# Fitting an antibody Fv to a PRC-barrel domain protein

A lone arginine stands among the aspartates and glutamates of this site on the target, a PRC-barrel domain containing protein. The binder is an antibody Fv with a heavy chain (HC) and a light chain (LC). All structures and outcomes here are model predictions, not experimental results.

Target sequence: MSAHFTDDDEGKRVVNANGDEIGIVQSVSGGTAHIDPDPGMTDTIKSKLGWGDRDEDTYPLDDDHVESISDDEVRLQRL

Starting design: VH: QVQLVQSGAEVKKPGASVKVSCKASGYTFTDGYDHWVRQAPGQGLEWMGRINPESGSTKYAPRLQDRVTMTRDTSTSTVYMELSSLRSEDTAVYYCARTPTTSFMSYWGQGTTVTVSS VL: DVVMTQSPLSLPVTLGQPASISCKSSQSRLSKFEVTYLHWFQQRPGQSPRRLIYKISNRDSGVPDRFSGSGSGTDFTLKISRVEAEDVGVYYCMQFFKQLFTFGQGTRLEIK

Predicted complex (target, then binder):
């Protein structure tokens, strides 16, 4: 029971604590969500999510940052 | 270098079932999602569903969900699509398609012709 | 359910002339990121489909620059600036929304 994300989360919007969209769950692998991010995301926000300054198509989202997962969205904790 | 090789053509009678295979090579089998898309003669493409080969989790098109089952065998890098209670309108070419890093069906199999006739 | 409507369904074009294919989504309540999951596929006669353009406007590797995609909201367009003989085939748009994939009906491009 280590997975926090499931394949049912594919396609859900990822929102910050204020409800602003920051990306979409593109896939789930090994309980980790792989996010297709807002291309306008700042370096500060990427750093807080553990994404660094990578230039990749998708980025892993750890459950450490997740406040809740509903039918329609993944809501992040306050960064 | 990614290859999706599908099983051979099938001829079935109405009411039977068909199981089509799709063997992957040249890529990590458990990365991404595998899709099935069919095309009736002279018609457009219809998405049938997808499976995550890592977890076995499936999502099916609502129109087909009562009759379609997708499975996988990780030891042979193969996904399967089974369609039951066949009707003449299920006559089609069935394609598998793979999305190793995105949800966009980057790689396609050669297609499997399934003919349903009395 | 999402319906993707293409026009025209049949498109005869003279070699060297431009072609334009329209795709409209019935889903009007897409977020700014959901709207970008619109893709175009080409199916040449007797072949499997292949992805041509992903996320509205990104050409796949090996796709000539005479192909371009654009659009926003519910309205999307595939353009071919100068049609060549190898472009004969059927073109499909596809949208991903809420774990479901929906193809348009297809547009058959022919040389007249």
């Amino acid at each position: 029971m280590s997975a926090h994300f499931t394949d049912d989360d594919e396609g859900k919007r990822v929102v910050n604590a204020n409800g602003d969209e920051i990306g979409i769950v593109q896939s789930v692998s090994g309980g980790t969500a792989h996010i297709d991010p807002d291309p306008g995301m700042t370096d500060t926000i990427k750093s807080k999510l553990g994404w660094g300054d990578r230039d990749e198509d998708t980025y892993p989202l750890d459950d450490d940052h997740v406040e809740s997962i509903s039918d329609d969205e993944v809501r992040l904790q306050r960064l | 270098q990614v290859q999706l090789v599908q099983s051979g053509a099938e001829v079935k009678k109405p009411g039977a079932s068909v199981k089509v295979s799709c063997k992957a090579s040249g890529y990590t089998f458990t990365d991404g999602y595998d899709h099935w898309v069919r095309q009736a003669p002279g018609q457009g493409l219809e998405w049938m569903g997808r499976i995550n080969p890592e977890s076995g989790s499936t999502k099916y098109a609502p129109r087909l969900q009562d009759r379609v089952t997708m499975t996988r065998d990780t030891s042979t890098s193969t996904v399967y699509m089974e369609l039951s209670s066949l009707r003449s309108e299920d006559t089609a070419v069935y394609y598998c398609a793979r999305t190793p890093t995105t949800s966009f069906m980057s790689y396609w199999g050669q297609g499997t012709t399934v003919t349903v006739s009395s | 359910d999402v319906v993707m409507t293409q026009s025209p369904l049949s498109l005869p074009v003279t070699l060297g002339q431009p072609a334009s294919i329209s795709c409209k989504s019935s889903q009007s309540r897409l977020s700014k990121f959901e709207v970008t999951y619109l893709h175009w596929f080409q199916q040449r006669p007797g072949q499997s489909p292949r992805r041509l353009i992903y996320k509205i406007s990104n050409r796949d590797s090996g796709v000539p620059d005479r192909f371009s995609g654009s659009g926003s909201g519910t309205d999307f367009t595939l353009k071919i600036s100068r049609v060549e003989a190898e472009d004969v085939g059927v073109y499909y748009c596809m949208q991903f929304f809420k774990q479901l994939f929906t193809f348009g009906q297809g547009t058959r491009l022919e040389i007249k």

Numbering is sequential along each chain, and binder residues carry HC or LC. Each mutant is compared with its parent, the best design so far.

## 1. HC T102L

Problem: HC T102, in CDR-H3, grazes target Q26. Is predicted binding better after T102L, or not?

Solution: It's worse, and the parent stays. The mutant cannot be placed reliably on the target, so contacts offer no explanation. This position may prefer a polar side chain.

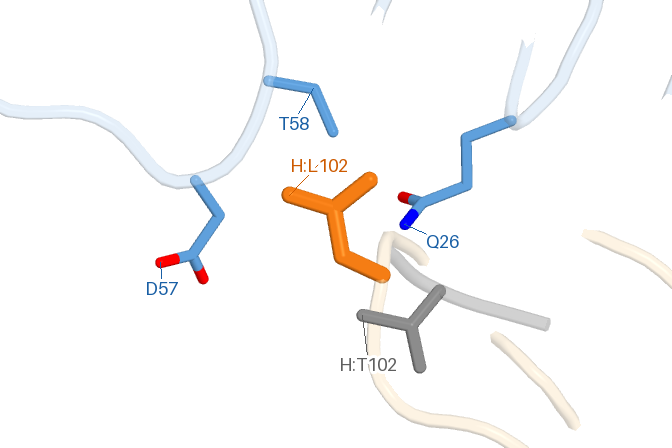
HC T102L laid onto the parent's pose, with the old side chain gray, the new one orange, and target Q26, D57 and T58 blue. The close-ups each come from a single predicted structure, whose polar contacts are dashed; the description keeps to bonds found in a majority of the models.

## 2. HC Y33K

Problem: HC Y33, in CDR-H1, lies against target D7, E10 and S27, and hydrogen-bonds to D7 and the V28 backbone. Is Y33K an upgrade?

Solution: Yes, a predicted upgrade, and the new parent. Lysine keeps the V28 bond and forms salt bridges with D7 and E10. Among nearby shifts, HC R50 switches its bridge from target E10 to D7. A flexible cation probably suits these two carboxylates better than a neutral ring does.

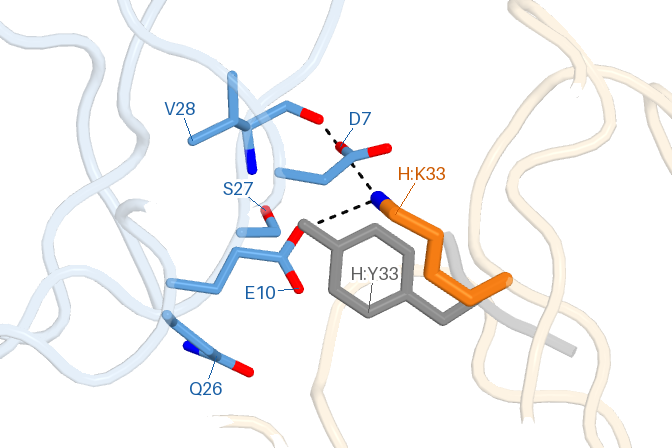
HC Y33K with target D7, E10, S27 and V28.

## 3. LC K32H

Problem: LC K32, in CDR-L1, only brushes target E21 and D38. Would K32H leave the Fv binding any differently from the parent?

Solution: Yes, more weakly, by prediction, so lysine stays. Histidine finds no lasting contact, and LC F33 loses touch with target G23. Being mostly neutral, histidine likely gives up some attraction to the nearby acids.

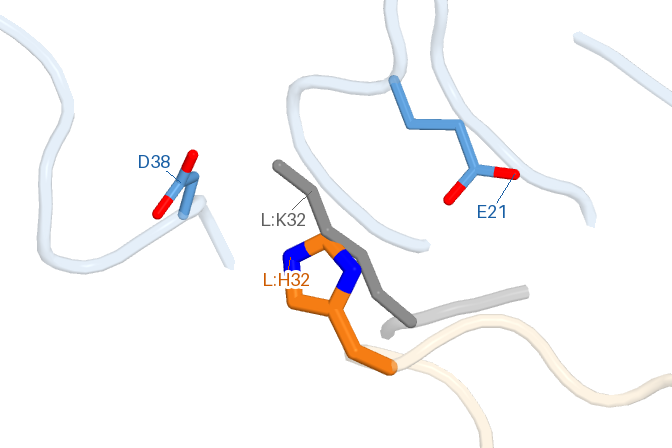
LC K32H with target E21 and D38.

## 4. LC F96W

Problem: LC F96, in CDR-L3, rests on target G11. Is predicted binding better after F96W, or not?

Solution: Better, yes, and the mutation is kept. Tryptophan covers target E10, G11 and Q26, and HC T101 now meets Q26 too. The larger ring seems to make fuller use of the surface around the glycine, outweighing a lost hydrogen bond from LC Q99 to the target's E10 backbone.

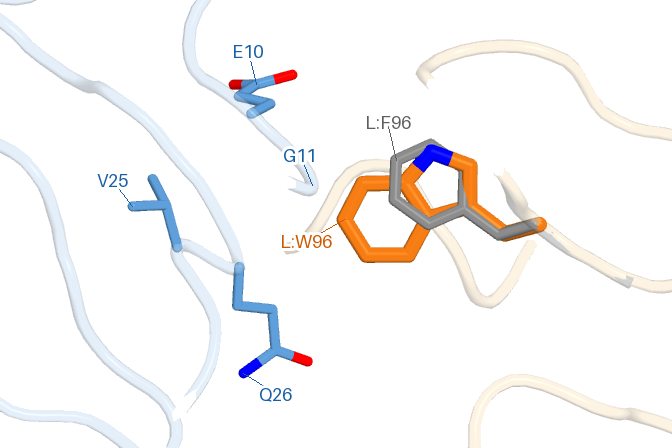
LC F96W with target E10, G11, V25 and Q26.

## 5. HC T102N

Problem: HC T102 now makes glancing contact with target E10 and Q26. Is T102N an upgrade?

Solution: No, more of a sidegrade in the model, and threonine stays. Asparagine sits against E10 and hydrogen-bonds to it, while LC K32 bridges to target D38. These polar gains may only repay the cost of displacing water.

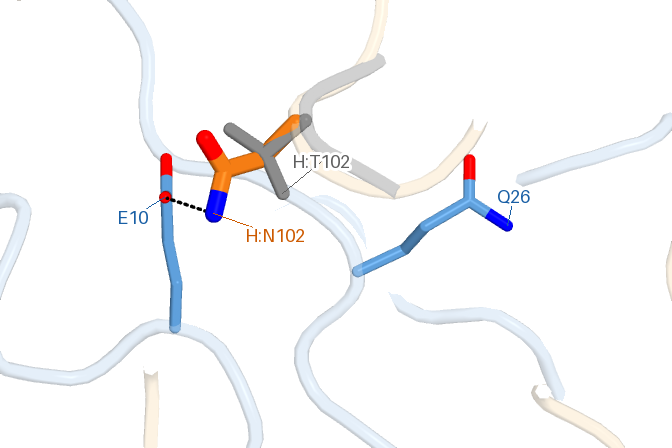
HC T102N with target E10 and Q26.

## 6. LC S31E

Problem: LC S31, in CDR-L1, hydrogen-bonds to target E21. Would S31E make the Fv bind any differently?

Solution: Yes, it is predicted to bind more weakly, and the mutation is dropped. Glutamate forms a salt bridge with target R13 but brings negative charge close to E21. HC T101 and HC F104 also slip off target Q26. Swapping a hydrogen bond for repulsion probably costs more than the bridge returns.

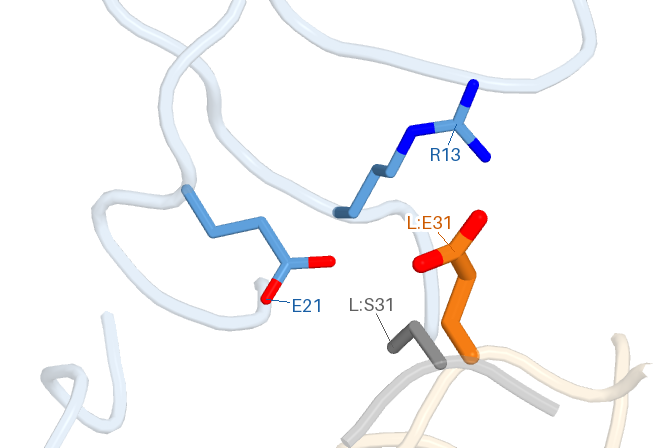
LC S31E with target R13 and E21.

## 7. HC F104S

Problem: HC F104, in CDR-H3, leans on target Q26. Is modelled binding better after F104S, or not?

Solution: It's worse, so phenylalanine stays. Serine makes no consistent contact, and HC T101 also leaves Q26, although LC S31 reaches target R13. The ring's bulk likely helps seat CDR-H3 on the target.

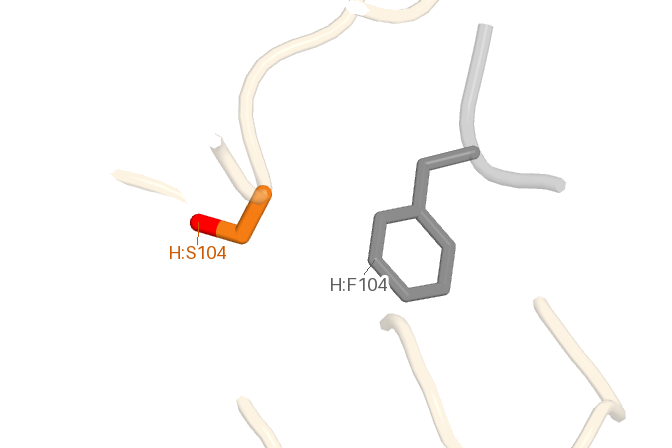
HC F104S, with the parent laid onto the mutant's pose and no target residue near enough to draw.

## 8. LC K32R

Problem: LC K32 sits just within reach of target E21 and D38. Is K32R an upgrade?

Solution: No, a predicted sidegrade, and the parent stands. Arginine forms a salt bridge with D38 without a clear benefit. Given the histidine result, positive charge appears to matter more here than which residue supplies it.

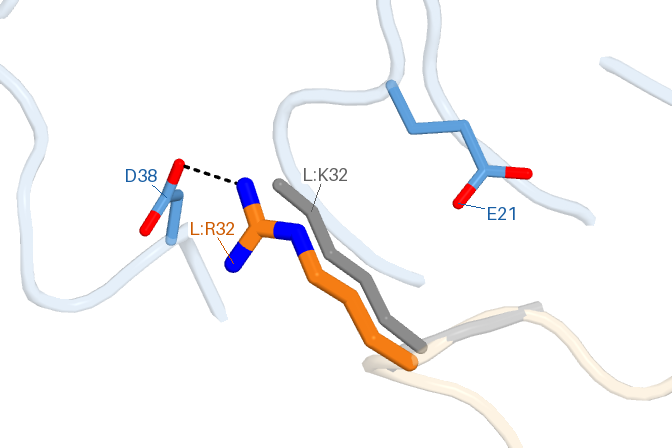
LC K32R with target E21 and D38.

## 9. HC S106T

Problem: HC S106, in CDR-H3, has no stable contact with the target. Would S106T leave the Fv binding any differently?

Solution: No, essentially no differently in the prediction, and serine stays. Threonine does not engage the target either, which probably explains the tie, though HC T101 loses contact with target Q26.

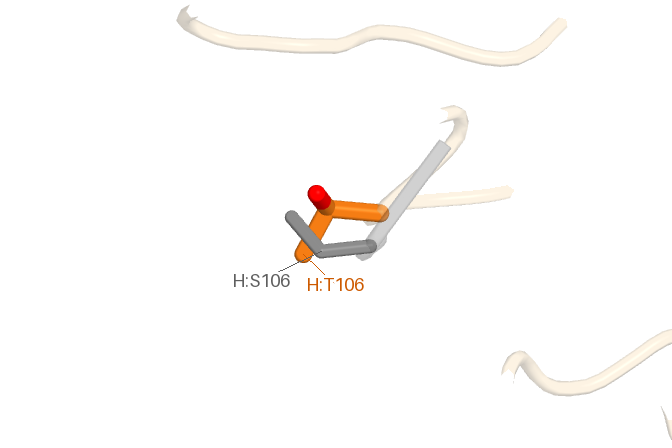
HC S106T, with no target residue near enough to draw.

## 10. HC R50K

Problem: In this parent, HC R50 of CDR-H2 only skims target D7 and E10. Is computed binding better after R50K, or not?

Solution: Not better; about unchanged, so arginine stays. Lysine forms a salt bridge with E10, while HC T101 comes away from target Q26. Charge is conserved, and the gain and loss may cancel.

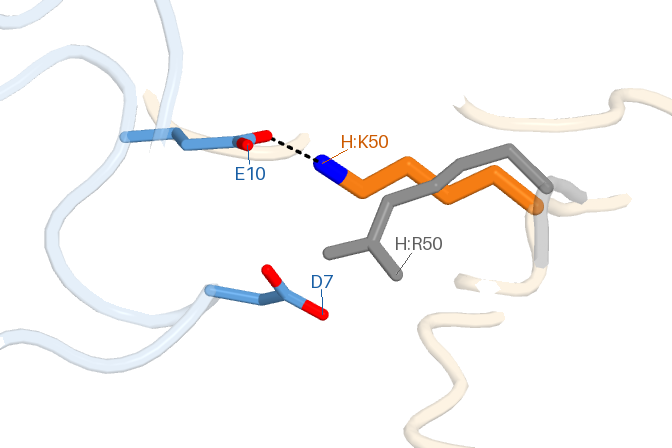
HC R50K with target D7 and E10.

## 11. HC K33H

Problem: HC K33 forms salt bridges with target D7 and E10 and hydrogen-bonds to the V28 backbone. Is K33H an upgrade?

Solution: No, a predicted downgrade, and lysine remains. Histidine touches and hydrogen-bonds to E10 alone, and both bridges vanish. Like the original tyrosine, it probably lacks the charge this acidic pair favors.

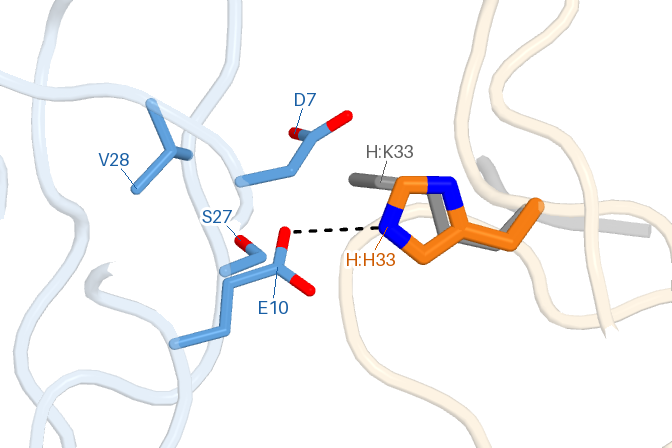
HC K33H with target D7, E10, S27 and V28.

## 12. LC E34W

Problem: LC E34, in CDR-L1, lies against target R13. Would E34W make the Fv bind any differently?

Solution: Yes, more weakly, as modelled, so glutamate stays. Tryptophan leaves R13 for target G11 and I24, hydrogen-bonding to the G11 backbone. HC K33 loses its bond to target V28, and HC T101 its contact with target Q26, suggesting that the bulky ring disturbs the wider fit.

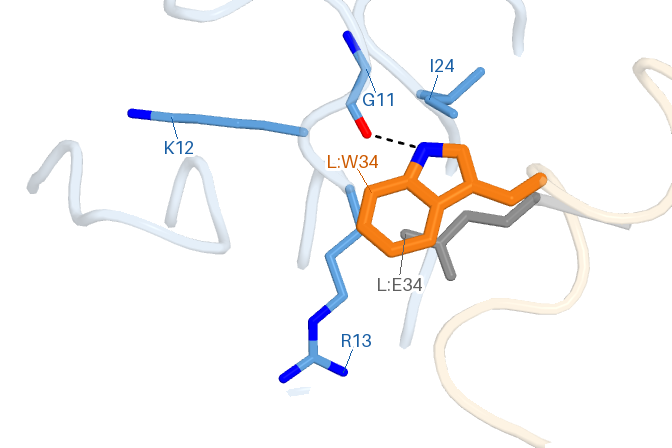
LC E34W with target G11, K12, R13 and I24.

## 13. LC F33L

Problem: LC F33, in CDR-L1, spreads over target E21, I22, G23, I24 and D38. Is predicted binding better after F33L, or not?

Solution: Better, yes, and this mutant becomes the parent. Leucine keeps all those contacts except I22, and its own backbone hydrogen-bonds to E21. LC K32 also gains a salt bridge with D38. The smaller hydrophobic side chain may let the loop settle more snugly.

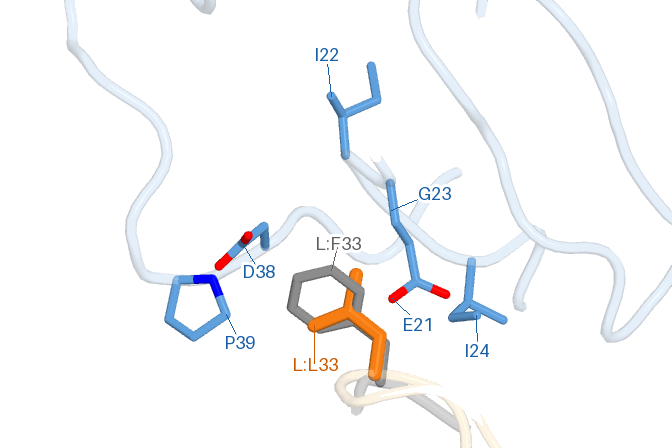
LC F33L with target E21, I22, G23, I24 and D38.

## 14. LC E34D

Problem: LC E34 still rests against target R13. Is E34D an upgrade?

Solution: No, a computed downgrade, and it is discarded. Aspartate loses the R13 contact and puts its charge near target E21, whose bond to the LC L33 backbone breaks. The shorter side chain apparently holds the same charge in a less favorable place.

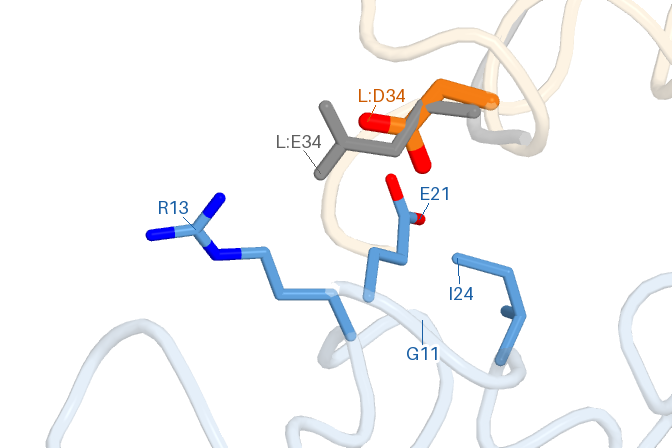
LC E34D with target G11, R13, E21 and I24.

## 15. LC S31K

Problem: LC S31 retains its hydrogen bond to target E21. Would S31K leave the Fv binding any differently?

Solution: Yes, weaker binding is expected, so serine stays. Lysine loses the E21 bond and lies against target R13, another cation. With glutamate also disfavored, this spot between opposite charges seems to need a small, neutral hydrogen-bond donor.

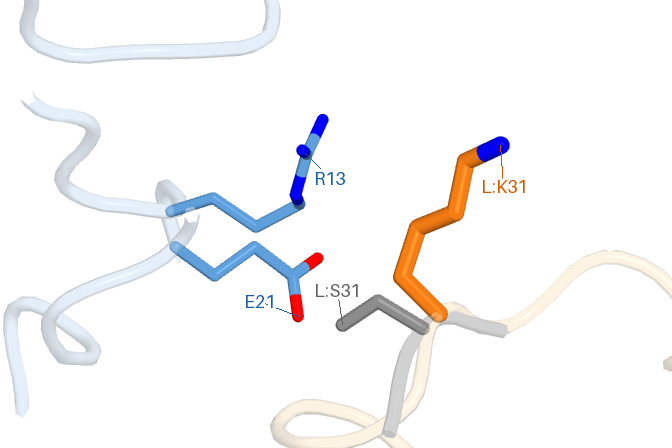
LC S31K with target R13 and E21.

## 16. LC E34R

Problem: LC E34 has target R13 as its one contact. Is predicted binding better after E34R, or not?

Solution: It's far worse, and glutamate remains. Arginine forms a salt bridge with target D38, while LC K32 loses its own bridge there and LC K98 loses its bridge to target D72. The new cation probably avoids R13 and competes for an acid that already has a partner.

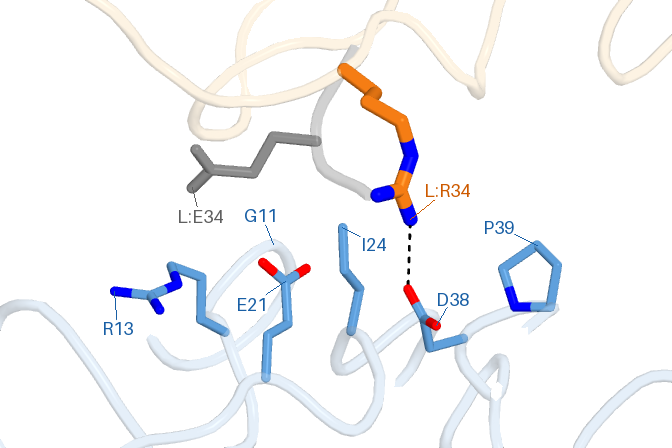
LC E34R with target R13, E21, I24 and D38.

## What does this target want?

The best design is mutant 13, carrying HC Y33K and LC F33L/F96W. It is predicted to bind far better than the starting design, with a confidently modelled interface.

Final design: VH: QVQLVQSGAEVKKPGASVKVSCKASGYTFTDGKDHWVRQAPGQGLEWMGRINPESGSTKYAPRLQDRVTMTRDTSTSTVYMELSSLRSEDTAVYYCARTPTTSFMSYWGQGTTVTVSS VL: DVVMTQSPLSLPVTLGQPASISCKSSQSRLSKLEVTYLHWFQQRPGQSPRRLIYKISNRDSGVPDRFSGSGSGTDFTLKISRVEAEDVGVYYCMQWFKQLFTFGQGTRLEIK

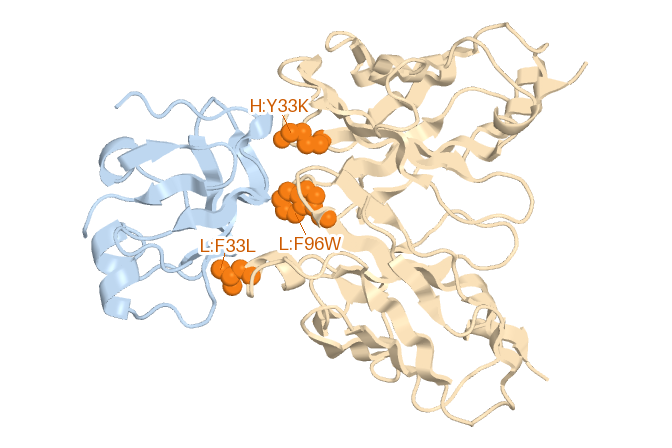
The final complex, with the target pale blue, the binder pale orange and the mutated side chains as orange spheres.

The predictions favor well-placed positive charges. HC K33 spans target D7 and E10, supported by hydrogen bonds from HC N52, HC S57 and HC T102. LC K32, LC K55 and LC K98 pair with target D38, D36 and D72, respectively.

They also favor rings around target Q26, supplied by LC W96, LC Y37 and HC F104. Over target G23 and I24, the smaller LC L33 does better than phenylalanine. Near target R13 and E21, the preference is for the small, neutral LC S31 and the full length of LC E34.

The changes to avoid, by these predictions, are histidine for HC K33 or LC K32, leucine for HC T102, serine for HC F104, and a long charged residue for LC S31. Shortening, enlarging or reversing the charge of LC E34 is also disfavored. Even on this acidic site, a new salt bridge alone does not ensure better predicted binding.